Engineer: The target is thioredoxin from Terrisporobacter sp.: MAKILNDSEFYRGIKDVDKLTVIDFFAVWCGPCKMLTPIFESLSKEMITEVTFGKIDIDRSFEIAEAYEIVSVPTMVMFRNGVEVDRIVGFVPKDQIKSKIKAHL

The starting nanobody, numbered sequentially along its chain, is: QVQLVESGGGLVQPRGSLRLSCAASGFTGRILSMSWYRQAPGKEREMVSTIFILIGLTNYSDSVKGRFTISRDNAKNTVYLHMNSLKPEDTAVYYCNALGRYENPWGQGTQVTVSS

Here is the predicted structure of the unmutated complex.
Amino acid sequence: MAKILNDSEFYRGIKDVDKLTVIDFFAVWCGPCKMLTPIFESLSKEMITEVTFGKIDIDRSFEIAEAYEIVSVPTMVMFRNGVEVDRIVGFVPKDQIKSKIKAHL
Amino acid sequence: QVQLVESGGGLVQPRGSLRLSCAASGFTGRILSMSWYRQAPGKEREMVSTIFILIGLTNYSDSVKGRFTISRDNAKNTVYLHMNSLKPEDTAVYYCNALGRYENPWGQGTQVTVSS
């Protein structure tokens, strides 16, 4: 299940973590983000053993969003060993998200 | 090229103090956090302290709380570990680690030895 992270949980979730991590940067006011939510939840259950999923509300974690240059929502950023390895900007279908994630496994 | 250079290690008596330094260079963007880890002989590397630069949060392992302080010099991209009330069990190689957007390098390590 994808959890909405505070700043401390975000840093802990990517630092010292060898498992691929995917973070959905979203905003409550964002329509495409709402459409992504059930897709992201589905992927989090399907890939639970290979990938950690989390969410960041850009209005609650503005400094983190700025540091990763989140200029539109939704944006999914993928992390491995603490660093960004890929991202998906905007809404895309589930199969495209899954393929991009699998490329980093 | 991304580099972390530690300095300030050495031999010190119990209850003594040391200040370790870690200078960062070559990062492609903002440094998000900087950390100190340590590894004693025969043990796994463990986190000592972290400073989360963007939010100003500091974190410490239970074994060093109240004795060690992490701080940062923004102008120099340098972090310090101020170690007070040192004990023989603090003897270890201390490693600096920094997290950037695209880089997560480690320093070479600096030896701290607390004599008995």
């Amino acid at each position: 299940m994808a959890k909405i992270l505070n700043d401390s949980e975000f840093y802990r979730g990517i630092k010292d973590v060898d498992k691929l991590t995917v973070i959905d940067f979203f905003a409550v006011w964002c329509g495409p983000c709402k459409m992504l939510t059930p897709i992201f939840e589905s992927l989090s259950k399907e890939m639970i053993t290979e990938v950690t999923f989390g969410k960041i509300d850009i209005d609650r974690s503005f400094e983190i969003a700025e540091a990763y240059e989140i200029v539109s929502v939704p944006t999914m950023v993928m992390f491995r060993n603490g660093v960004e390895v890929d991202r998906i900007v905007g809404f895309v279908p589930k199969d495209q998200i899954k393929s991009k994630i699998k490329a980093h496994l | 090229q991304v580099q972390l250079v530690e300095s300030g290690g050495g031999l010190v008596q119990p209850r003594g103090s040391l200040r370790l330094s870690c200078a960062a260079s070559g990062f492609t963007g903002r440094i998000l956090s900087m950390s100190w880890y340590r590894q004693a002989p025969g043990k796994e590397r463990e986190m000592v302290s972290t400073i989360f630069i963007l939010i100003g949060l500091t974190n410490y392992s239970d074994s060093v709380k109240g004795r060690f302080t992490i701080s940062r010099d923004n102008a120099k991209n340098t972090v310090y570990l101020h170690m007070n009330s040192l004990k023989p069990e603090d003897t270890a190689v201390y490693y600096c680690n920094a997290l950037g957007r695209y880089e997560n390098p480690w320093g070479q390590g600096t030896q701290v030895t607390v004599s008995s």

Analyst: All structures here, and all verdicts on binding, are computed rather than measured.

Engineer: The nanobody's Phe52, in CDR2, rests on target Tyr11. Its Arg101, in CDR3, lies against target Tyr68, Glu69 and Glu84, forming salt bridges with both glutamates. If I introduce F52K and R101K, does predicted binding go down?

Analyst: Yes, sharply, and no reliable binding pose emerges. Lysine may suit Tyr11 poorly, or fail to span both glutamates as arginine does.

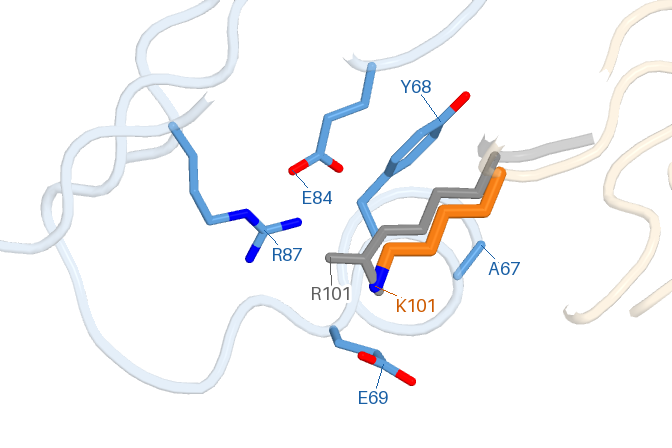
R101K near target Tyr68, Glu69 and Glu84, with the old side chain gray, the new one orange and target residues blue. Here and below, any dashes link polar atoms that lie close in one sampled model; only those that persist from model to model count as bonds in the text.

Engineer: Leu32 in CDR1 contacts target Tyr68, and Asn97 in CDR3 hydrogen-bonds to target Lys15. Should L32E with N97D be avoided?

Analyst: Yes, predicted binding drops steeply, with no trustworthy pose. Extra negative charge may be unwelcome on this largely acidic surface.

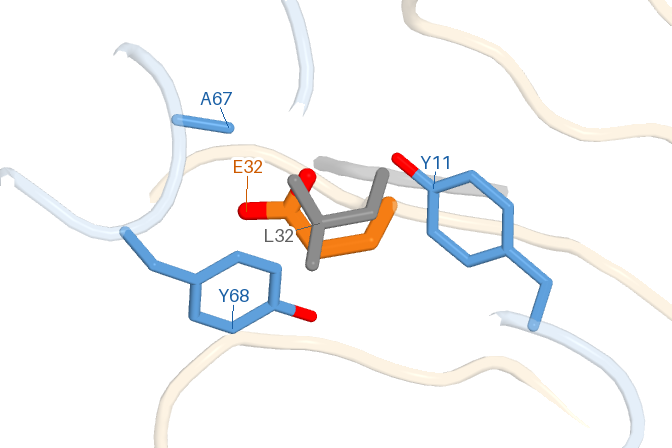
L32E near target Tyr11, Ala67 and Tyr68.

Engineer: Leu54 in CDR2 grazes target Tyr11, Glu63 and Ala67, while Arg101 holds the glutamates. Would L54Y with R101L be a stronger or weaker candidate?

Analyst: Much weaker, the predictions suggest, and its placement is uncertain. Leucine cannot form salt bridges, though the bulkier Tyr54 could also contribute.

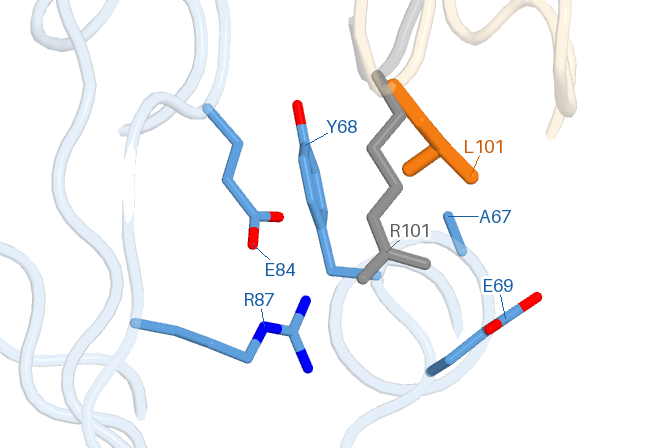
R101L near target Tyr68, Glu69 and Glu84.

Engineer: Ser33 in CDR1 brushes target Lys15, and Tyr102 in CDR3 lies on target Glu84. Do S33I and Y102F lower predicted binding?

Analyst: No, it rises, making this the running best. Ile33 nestles against target Tyr11 and Lys15, and Phe102 stays on Glu84, although nanobody Ser35 loses its hydrogen bond to Lys15. Added nonpolar contact plausibly helps, but neither mutation can take sole credit.

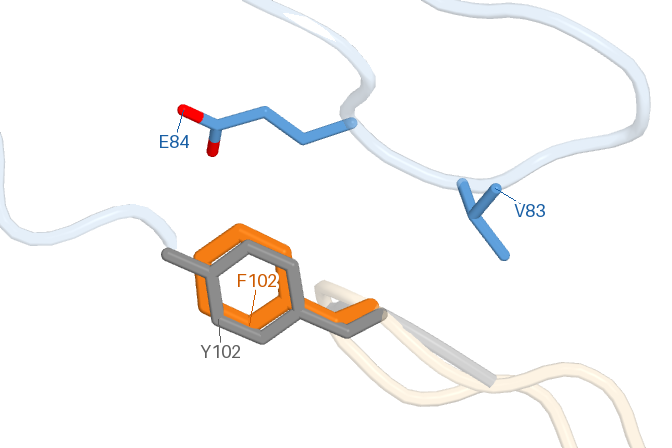
Y102F beside target Val83 and Glu84.

Engineer: Leu54 now leans on target Glu63, and Leu99 in CDR3 covers target Gly82. Should I avoid adding L54I and L99R?

Analyst: Yes, expected binding falls far, without a dependable pose. A long, charged arginine may fit badly against the Gly82 loop, or isoleucine's branching may disturb CDR2.

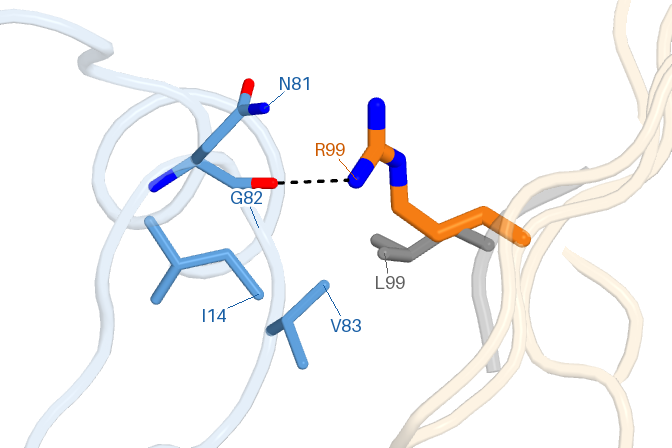
L99R near target Ile14, Asn81 and Gly82.

Engineer: Gly29 in CDR1 has no consistent contact, and Phe52 sits on target Tyr11. Is a mutant with G29H and F52I stronger or weaker?

Analyst: Stronger in the predictions, so it becomes the running best, keeping Ile33 and Phe102. His29 just reaches target Glu69, and Ile52 still meets Tyr11. These contacts don't clearly explain the gain.

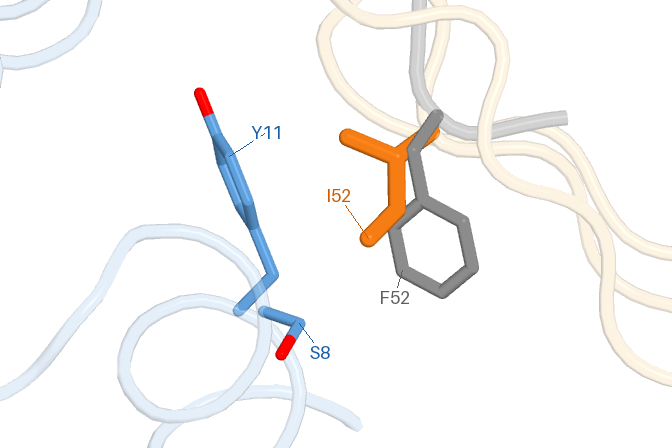
F52I beside target Ser8 and Tyr11.

Engineer: Ile33 touches target Tyr11 and Lys15, and Phe102 touches target Glu84. If I introduce I33S and F102Y, does binding go down?

Analyst: Yes, the predicted drop is large. Tyr102 keeps Glu84, but Ser33 only skims Tyr11. Despite new contacts elsewhere, the nanobody's framework Tyr37 loses its hydrogen bond to target Asp16. The reverted pair evidently still matters, perhaps through isoleucine's packing.

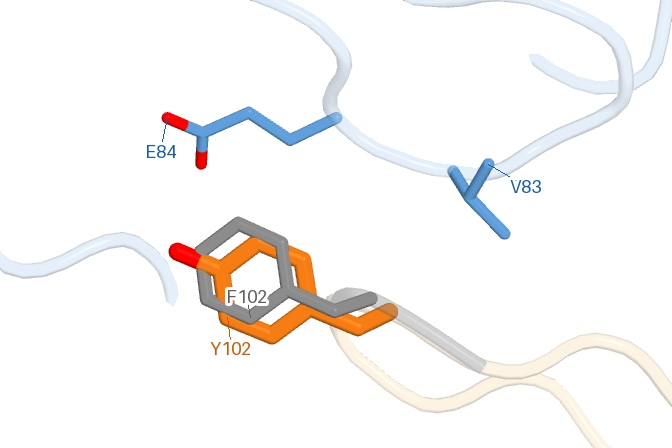
F102Y beside target Val83 and Glu84.

Engineer: Neither Ile31 in CDR1 nor Ile53 in CDR2 steadily touches the target. Should I31P with I53G be avoided?

Analyst: Yes, modelled binding is far poorer. Pro31 stays clear of the target and Gly53 grazes target Glu63. His29 gains a hydrogen bond to target Glu69, while nanobody Asn104 loses one to target Asn81's backbone. Rigid proline and flexible glycine may reshape the loops.

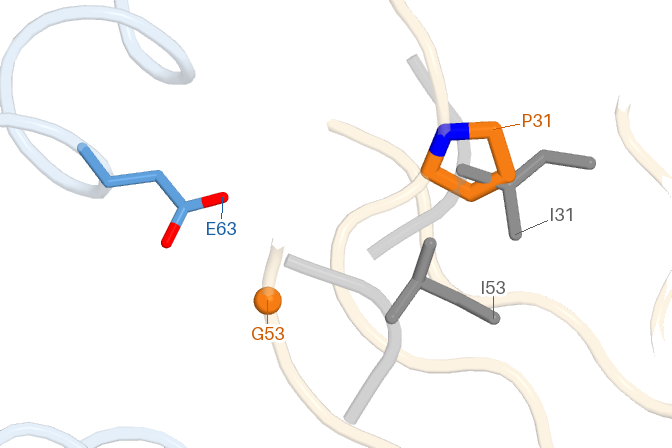
I53G and I31P, with target Glu63.

Engineer: Leu99 covers target Gly82, and Arg101 bridges target Glu69 and Glu84. Would L99F with R101W be stronger or weaker?

Analyst: Far weaker, by prediction, with no convincing pose. The rings may crowd the site, and tryptophan lacks arginine's charge.

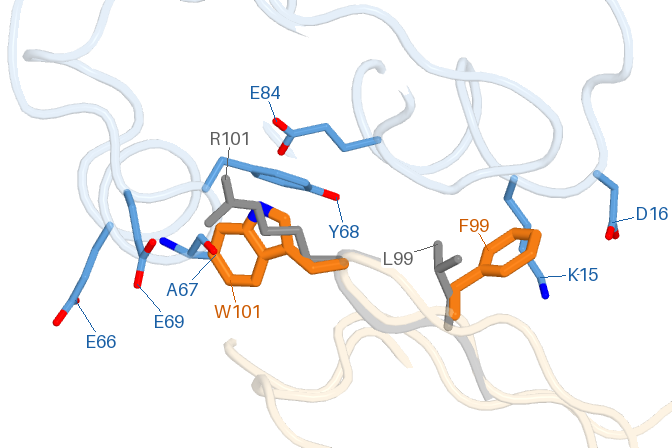
R101W and L99F laid onto the earlier design's pose, with target residues including Tyr68, Glu69 and Glu84.

Engineer: Ile33 and Ile52 both contact target Tyr11, and Ile33 also meets target Lys15. Do I33D and I52Y reduce predicted binding?

Analyst: Yes, it drops. Asp33 forms a salt bridge with Lys15 but leaves Tyr11, while Tyr52 keeps that contact. An exposed charge pair may not repay the lost nonpolar packing.

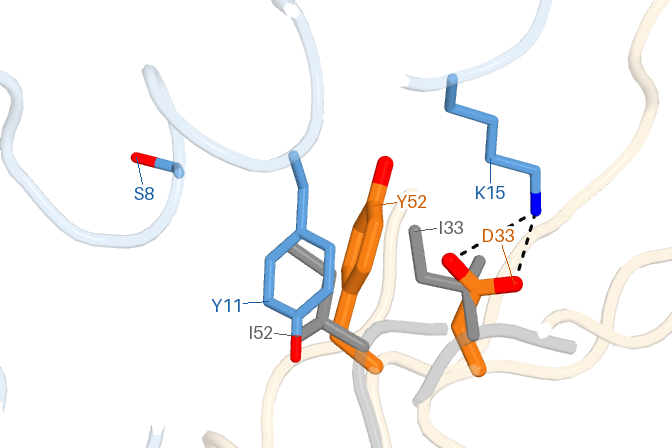
I33D and I52Y near target Ser8, Tyr11 and Lys15.

Engineer: His29 brushes target Glu69, and Leu54 rests on target Glu63. Should H29Y with L54N be avoided?

Analyst: Not necessarily; it is predicted to be neutral, so the running best stands. Tyr29 still brushes Glu69, and Asn54 lightly touches target Asp7, Tyr11 and Glu63. Both positions seem peripheral enough to allow some variety.

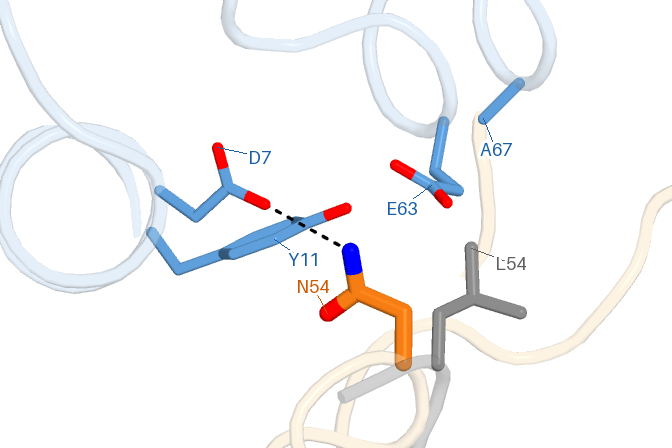
L54N near target Asp7, Tyr11 and Glu63.

Engineer: Asn97 hydrogen-bonds to target Lys15, and Arg101 pairs with the target's glutamates. Is N97F with R101D a stronger or weaker candidate?

Analyst: Much weaker, computationally, and no credible pose appears. Phenylalanine cannot keep that hydrogen bond, and the glutamates probably repel aspartate.

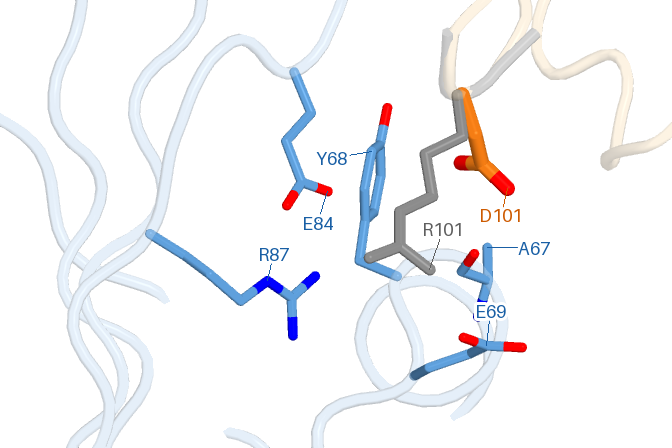
R101D laid onto the earlier design's pose, near target Glu69, Glu84 and Arg87.

Engineer: Ser35 in CDR1 is just within reach of target Lys15, and Phe102 lies on target Glu84. With S35R and F102I, does binding go down?

Analyst: Yes, heavily in the predictions, leaving the pose unresolved. Arginine may crowd and repel Lys15, while isoleucine lacks a flat ring to lay over Glu84.

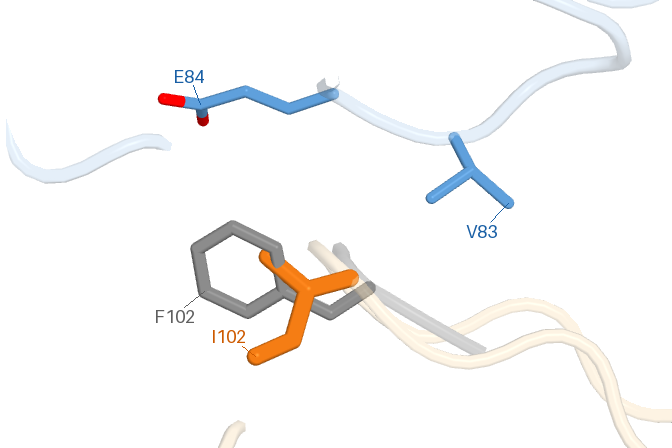
F102I beside target Val83 and Glu84.

Engineer: Ile52 contacts target Tyr11, and Asn97 bonds to target Lys15. Should I avoid I52L with N97T?

Analyst: Yes, predicted binding falls substantially. Leu52 keeps Tyr11, but Thr97 makes no lasting contact. Ile33's packing on Lys15 disappears, as do the hydrogen bonds from Tyr37 and Asn104. Threonine may be too short to secure Lys15, loosening neighboring contacts.

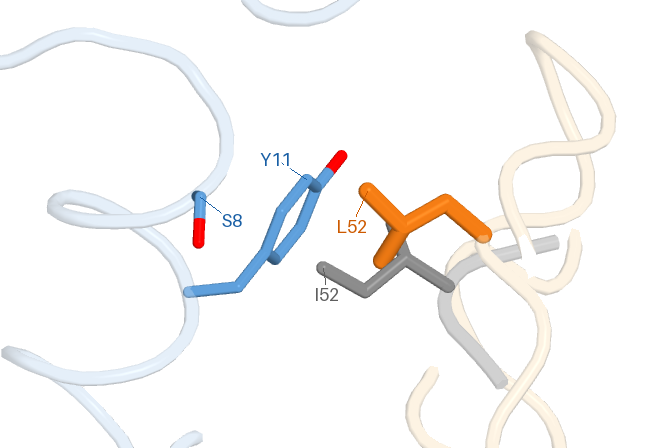
I52L beside target Ser8 and Tyr11.

Engineer: Ile52 sits on target Tyr11, and Gly100 in CDR3 skims target Gly82 and Val83. Would I52Y with G100S be stronger or weaker?

Analyst: Neither; the predictions are about equal, and the running best stays. Tyr52 contacts target Tyr11 and Arg12, while Ser100 remains a glancing contact. Tyrosine's apparent tolerance here suggests Asp33 caused the earlier loss with I52Y.

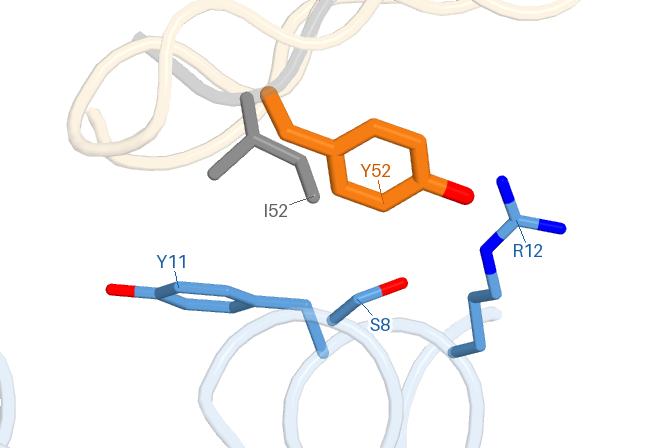
I52Y near target Ser8, Tyr11 and Arg12.

Engineer: Ile33 lies against target Tyr11 and Lys15, and Arg101 against target Tyr68 and the glutamates. If I introduce I33E and R101A, does predicted binding go down?

Analyst: Yes, greatly. Glu33 forms a salt bridge with Lys15 but abandons Tyr11, and Ala101 retains only Tyr68. Tyr37 and Asn97 lose their hydrogen bonds too. The new charge pair apparently cannot offset these losses.

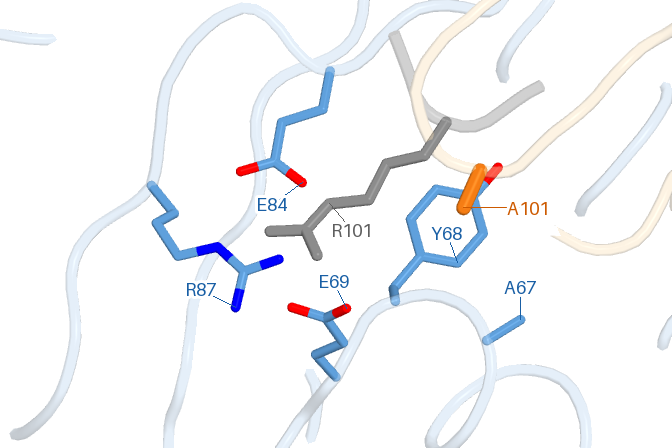
R101A near target Tyr68, Glu69 and Glu84.

Engineer: Which design comes out best overall?

Analyst: The one carrying G29H, S33I, F52I and Y102F. It is predicted to bind far better than the start, with moderate confidence in its interface: QVQLVESGGGLVQPRGSLRLSCAASGFTHRILIMSWYRQAPGKEREMVSTIIILIGLTNYSDSVKGRFTISRDNAKNTVYLHMNSLKPEDTAVYYCNALGRFENPWGQGTQVTVSS

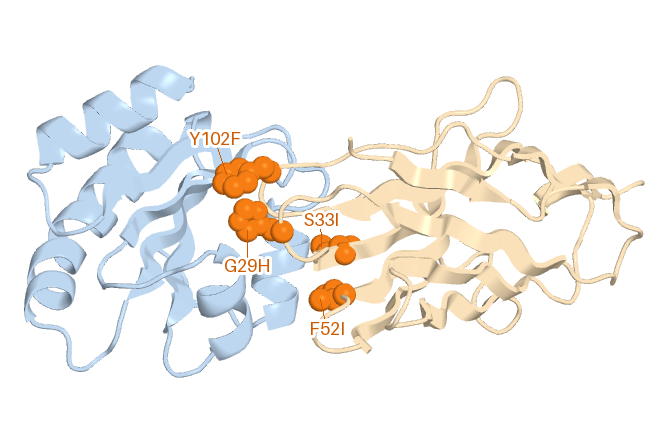
The final complex, target pale blue and nanobody pale orange, with side chains differing from the start as orange spheres.

Engineer: What does this target want from a binder?

Analyst: The predictions favor nonpolar side chains against its helical tyrosines: Leu32 on Tyr11 and Tyr68, Ile33 on Tyr11 and Lys15, and isoleucine, or possibly tyrosine, at 52 on Tyr11. In CDR3, they favor Leu99 over target Gly82, Phe102 over target Glu84, and Arg101 bridging target Glu69 and Glu84, with a backbone hydrogen bond to the latter's strand. Every mutant replacing Arg101 fares far worse, though each carries a second mutation.

They also favor keeping the nanobody's Asn97, Tyr37 and Asn104 hydrogen-bonded to target Lys15, Asp16 and Asn81, respectively, and its Arg30 paired with target Glu66. Positions 29, 54 and 100 tolerate some change. With the same caveat about paired mutations, the predictions disfavor acids at 32, 33 or 97, arginine at 35 or 99, and proline at 31 with glycine at 53.